Q: The target is thioredoxin from the Terrabacteria group: MAIVHATSQSFKEDTQKGLVLVDFWATWCGPCRMLAPVLEELDADMQDVTIVKVDVDANPEIAGAFQVQSIPTLVLFKDGEPVNKTMGFMPKDALKEFVESN
The starting design is a 73-residue minibinder: DDDEEFEDTLRSAVALQLRREYGIKDKRERFEIAEEFMDAYRDAVRRNGGRRLSVRRLRRFQNRELRRIVRRR
How does it sit?

A: Binder helix 1 lies across the target's F11, A65, F66 and the strand from P82 to K85. Helix 3 meets target P60 and G64 through V68, while helix 2 reaches target E81. All structures and outcomes here are computed predictions, untested by experiment.

Q: Does the binder mutation R52->N leave binding unchanged?

A: Yes, predicted binding is about the same. This loop arginine only grazes target E61, and asparagine makes no lasting contact, so little seems at stake. The start remains the working design.

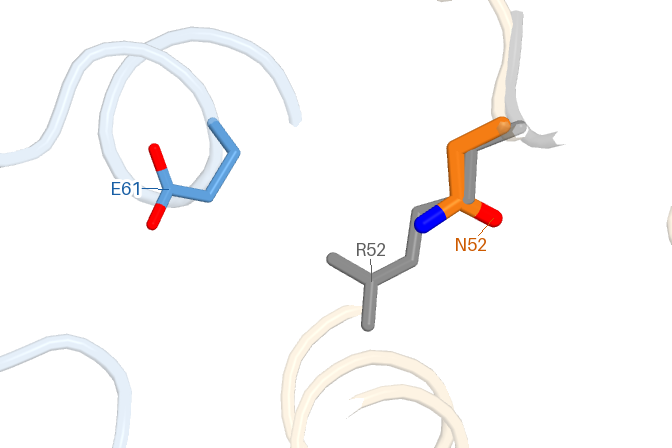
R52->N beside target E61, with the old side chain gray, the new one orange and target residues blue. Only one of the repeated predictions is pictured each time, with dashes for its possible hydrogen bonds; some don't hold up in repeat predictions, and the text doesn't count them.

Q: What happens to binding in the R19->I variant?

A: It likely stays put, by prediction. In helix 1, arginine rests against target V83, whereas isoleucine just brushes P82 and V83. Binder R20 and R30 also lose contacts, at no evident cost. The mutation is not kept.

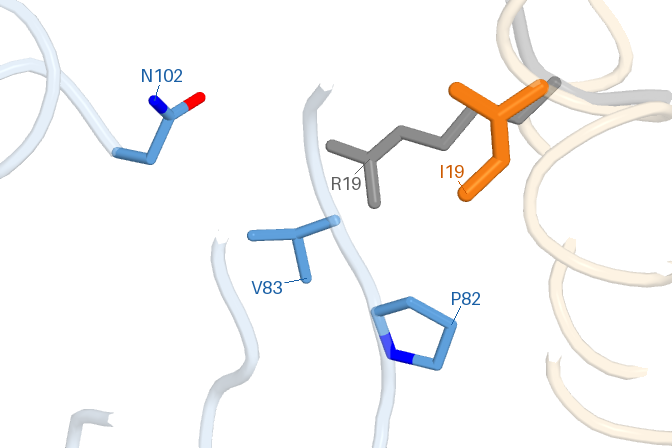
R19->I near target P82, V83 and N102.

Q: Would D8->L with Q62->R be a gain or a loss for binding?

A: A large predicted loss. Binder D8, in helix 1, hardly reaches target K12, but Q62, in helix 3, hydrogen-bonds to the target's A65 backbone and Q67. Losing those bonds may matter, though the variant cannot be placed reliably and neither mutation is isolated.

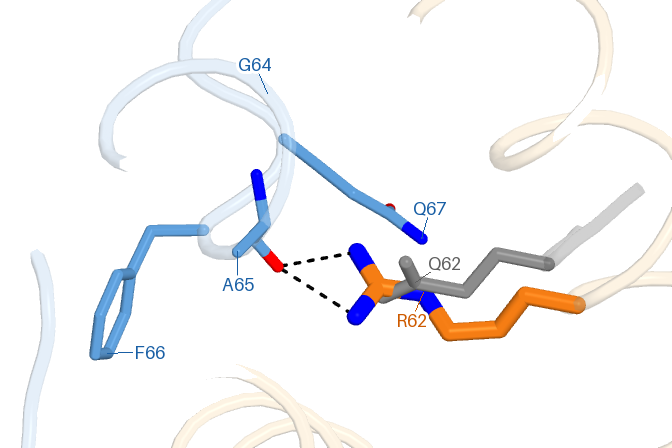
Q62->R near target G64, A65, F66 and Q67.

Q: Would R59->L disrupt binding?

A: No, modelled binding looks undisturbed. Leucine in helix 3 keeps arginine's contact with target G64 and Q67 but drops its hydrogen bond to the V68 backbone, suggesting that bond is dispensable. The working design keeps R59.

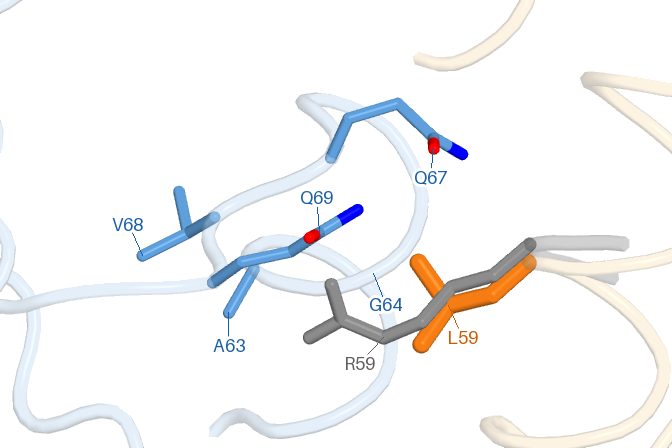
R59->L near target G64, Q67 and V68.

Q: Does Q62->Y leave binding unchanged?

A: No, predicted binding goes down. Tyrosine leans on target Q67 without glutamine's hydrogen bonds, and binder A13 and L16 lose contact with target A65 and F66, respectively. New contacts elsewhere apparently fail to compensate.

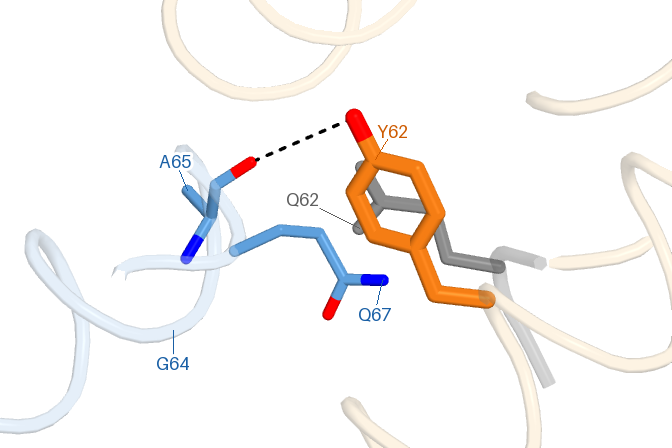
Q62->Y near target G64, A65 and Q67.

Q: What happens with F31->R?

A: Binding is predicted to go up, and R31 joins the working design. Neither side chain at this helix 2 position touches the target steadily, so the contacts do not explain the gain.

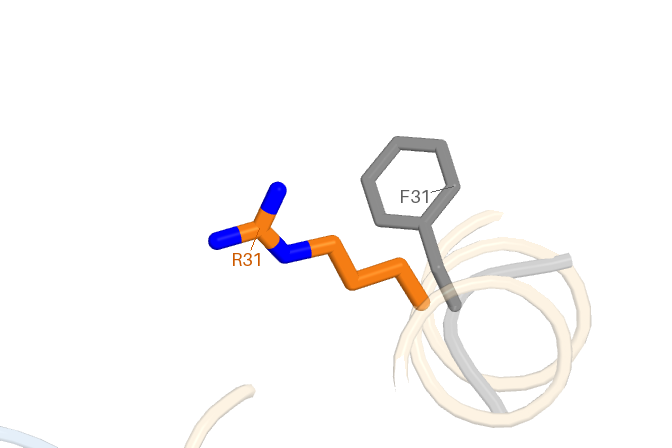
F31->R, with no target residue close enough to draw.

Q: Would Q62->F be a gain or a loss?

A: A predicted loss. Like tyrosine, phenylalanine lies against target Q67 and gives up the hydrogen bonds to it and the A65 backbone. A slim amide seems to suit these polar groups better than a ring.

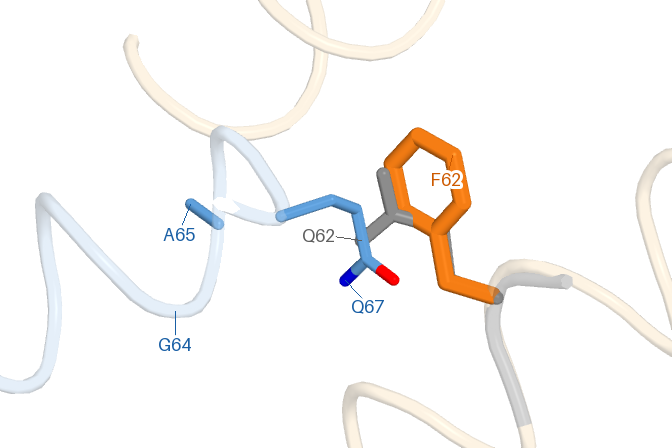
Q62->F near target G64, A65 and Q67.

Q: Would E5->V with T9->I disrupt binding?

A: No, the pair enhances predicted binding, and both helix 1 mutations are kept. Valine settles against target Q9, which glutamate only skims. Isoleucine retains threonine's contact with target F11 and adds S8 and I62. Better nonpolar coverage is a plausible cause, though neither mutation can be credited alone.

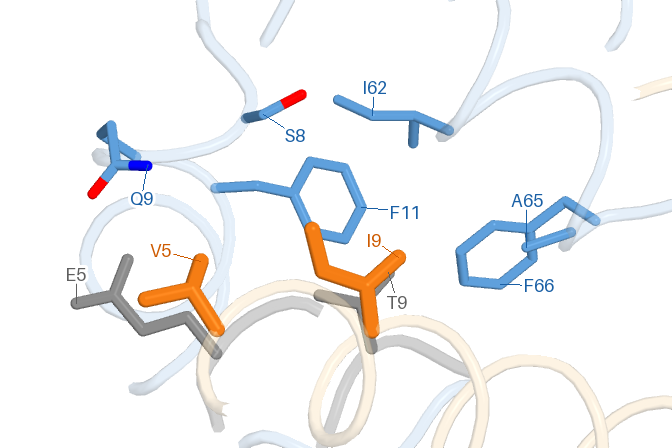
T9->I and E5->V near target S8, Q9, F11 and I62.

Q: Does R20->T with Q62->Y leave binding unchanged?

A: No, computed binding falls sharply. In helix 1, threonine loses arginine's hydrogen bond to target N84 and scarcely reaches that strand. Tyrosine again forfeits the bonds to target A65 and Q67. Its earlier loss makes it a suspect, but threonine's share is unknown.

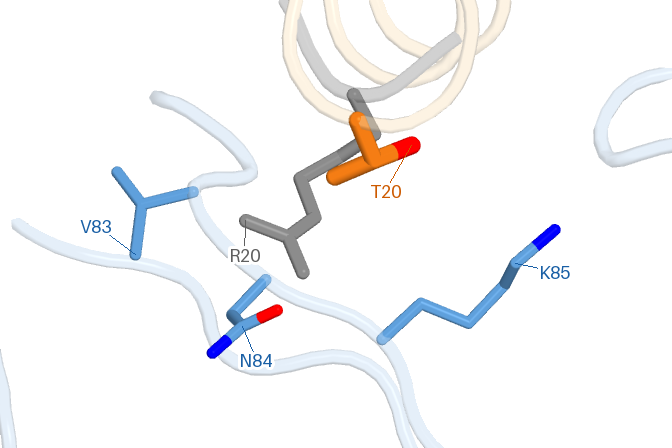
R20->T near target V83, N84 and K85.

Q: What happens in the L58->W variant?

A: Binding is expected to drop a long way. Leucine in helix 3 only brushes target A65, while tryptophan presses against E61, G64 and A65. Added contact does not help here, perhaps because so bulky a ring fits poorly against the target helix.

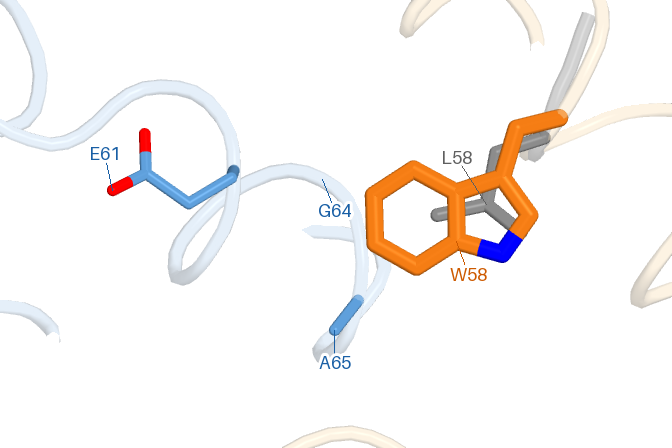
L58->W near target E61, G64 and A65.

Q: Would V55->L with L58->M be a gain or a loss?

A: Neither one, by prediction. In helix 3, leucine keeps valine's contact with target P60 and adds E61, while methionine makes no lasting contact. Binder L10 also loses touch with target A65. Neither mutation is kept.

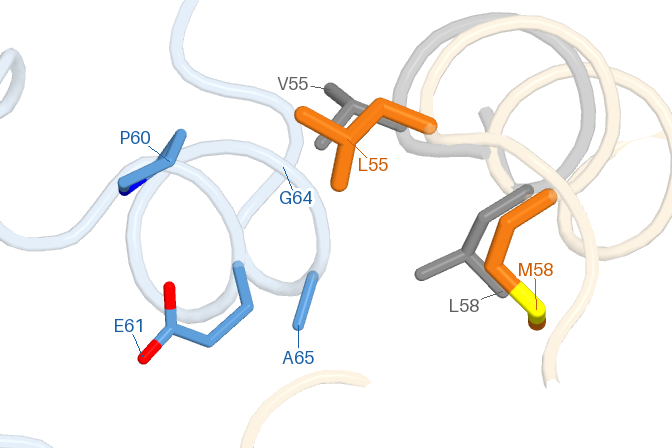
V55->L and L58->M near target P60, E61, G64 and A65.

Q: Would L58->Y disrupt binding?

A: No, predicted binding looks undisturbed. Tyrosine meets target A65 more fully than leucine does, binder L10 loses that contact, and binder R52 gains a salt bridge to target E61. This smaller ring seems to fit where tryptophan does not, but L58 stays.

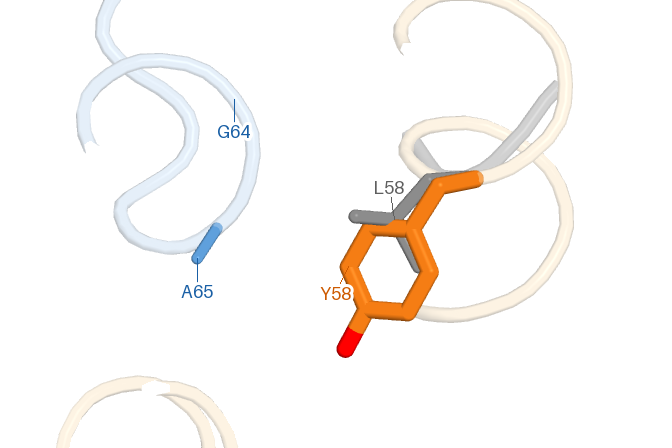
L58->Y near target G64 and A65.

Q: Does D2->P with I9->M leave binding unchanged?

A: No, modelled binding drops steeply. Proline, early in helix 1, loses aspartate's hydrogen bond to target Q9. Methionine touches target S8, F11 and I62 just as isoleucine does, yet binder R19 loses its salt bridge to target E81, and binder Q62 its bond to the target's A65 backbone. Either mutation might shift how the binder sits.

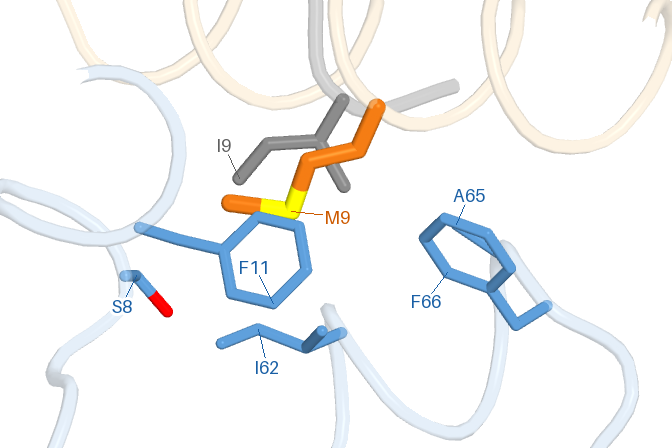
I9->M near target S8, F11 and I62.

Q: What happens with R59->L on the current working design?

A: Binding is again expected to stay put. Leucine lies against target G64 and Q67, which may offset losing arginine's bond to the V68 backbone. It is not adopted.

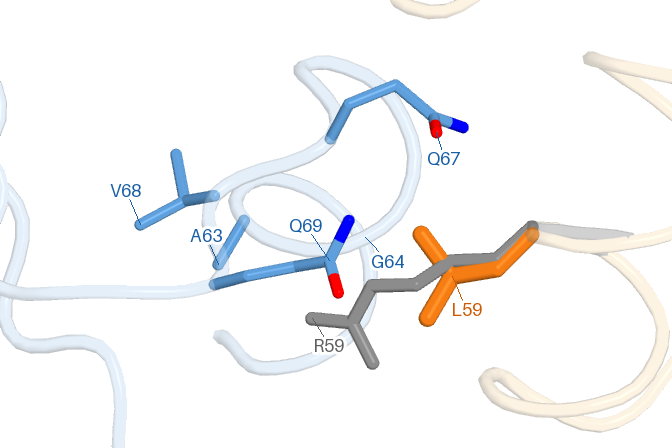
R59->L near target G64, Q67 and V68.

Q: Would R19->I now be a gain or a loss?

A: Neither, in the prediction. Arginine now has a salt bridge to target E81 and a hydrogen bond to the V83 backbone. Isoleucine gives up both, so they seem to add little, perhaps because water competes for such groups. Binder R19 stays.

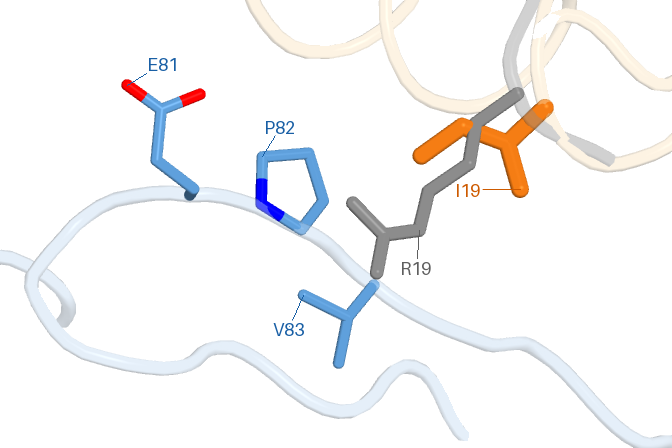
R19->I near target E81, P82 and V83.

Q: Would R20->V disrupt binding?

A: No, it enhances predicted binding and is kept. Valine loses arginine's hydrogen bond to target N84 and only grazes N84 and K85, while binder S12 and R59 regain contact with target P82 and G64, respectively. The binder may seat better, but those contacts also return with L58->W, so they cannot be the whole explanation.

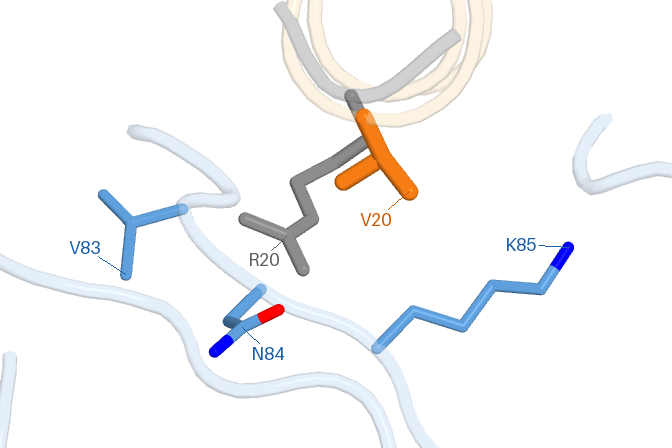
R20->V near target V83, N84 and K85.

Q: Does S12->I with R19->L leave binding unchanged?

A: Yes, computed binding is about level. In helix 1, isoleucine extends serine's contact with target P82 to F66 and F77. Leucine still meets target V83 but loses arginine's polar bonds. The effects may cancel or both be small, and neither mutation is kept.

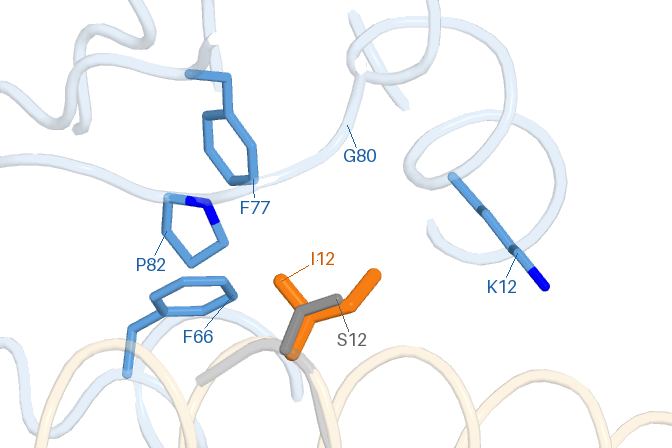
S12->I near target F66, F77 and P82.

Q: Which design is best overall?

A: The one carrying E5->V, T9->I, R20->V and F31->R, predicted to bind far better than the start: DDDEVFEDILRSAVALQLRVEYGIKDKRERREIAEEFMDAYRDAVRRNGGRRLSVRRLRRFQNRELRRIVRRR

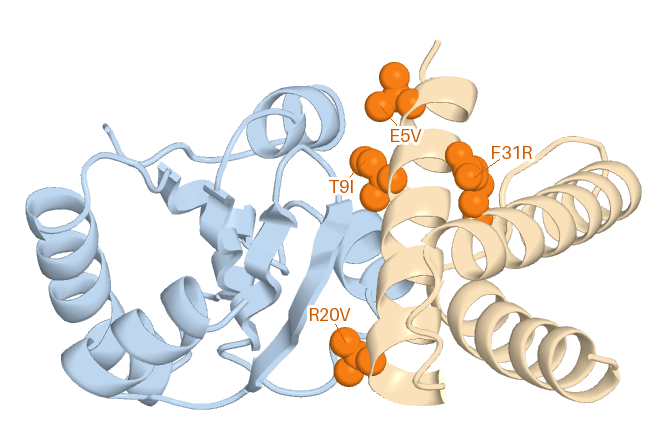
The final complex, with the target pale blue, the binder pale orange and side chains changed from the start as orange spheres.

Q: What does this target want from a binder?

A: The predictions favor a largely nonpolar face on binder helix 1, with I9 against target F11 and I62, introduced together with V5. Binder F6, L10, A13 and L16 cover the target's A65, F66 and neighboring strand, though none of them is varied. Valine beats arginine at binder position 20, and arginine helps at 31 without steady contact. At binder position 62, the preference is for glutamine, hydrogen-bonded to the target's A65 backbone. Binder positions 19, 52 and 59 tolerate the replacements tried.

The predictions argue against phenylalanine or tyrosine at binder position 62 and tryptophan at 58. They also disfavor the pairs D8->L with Q62->R, R20->T with Q62->Y, and D2->P with I9->M.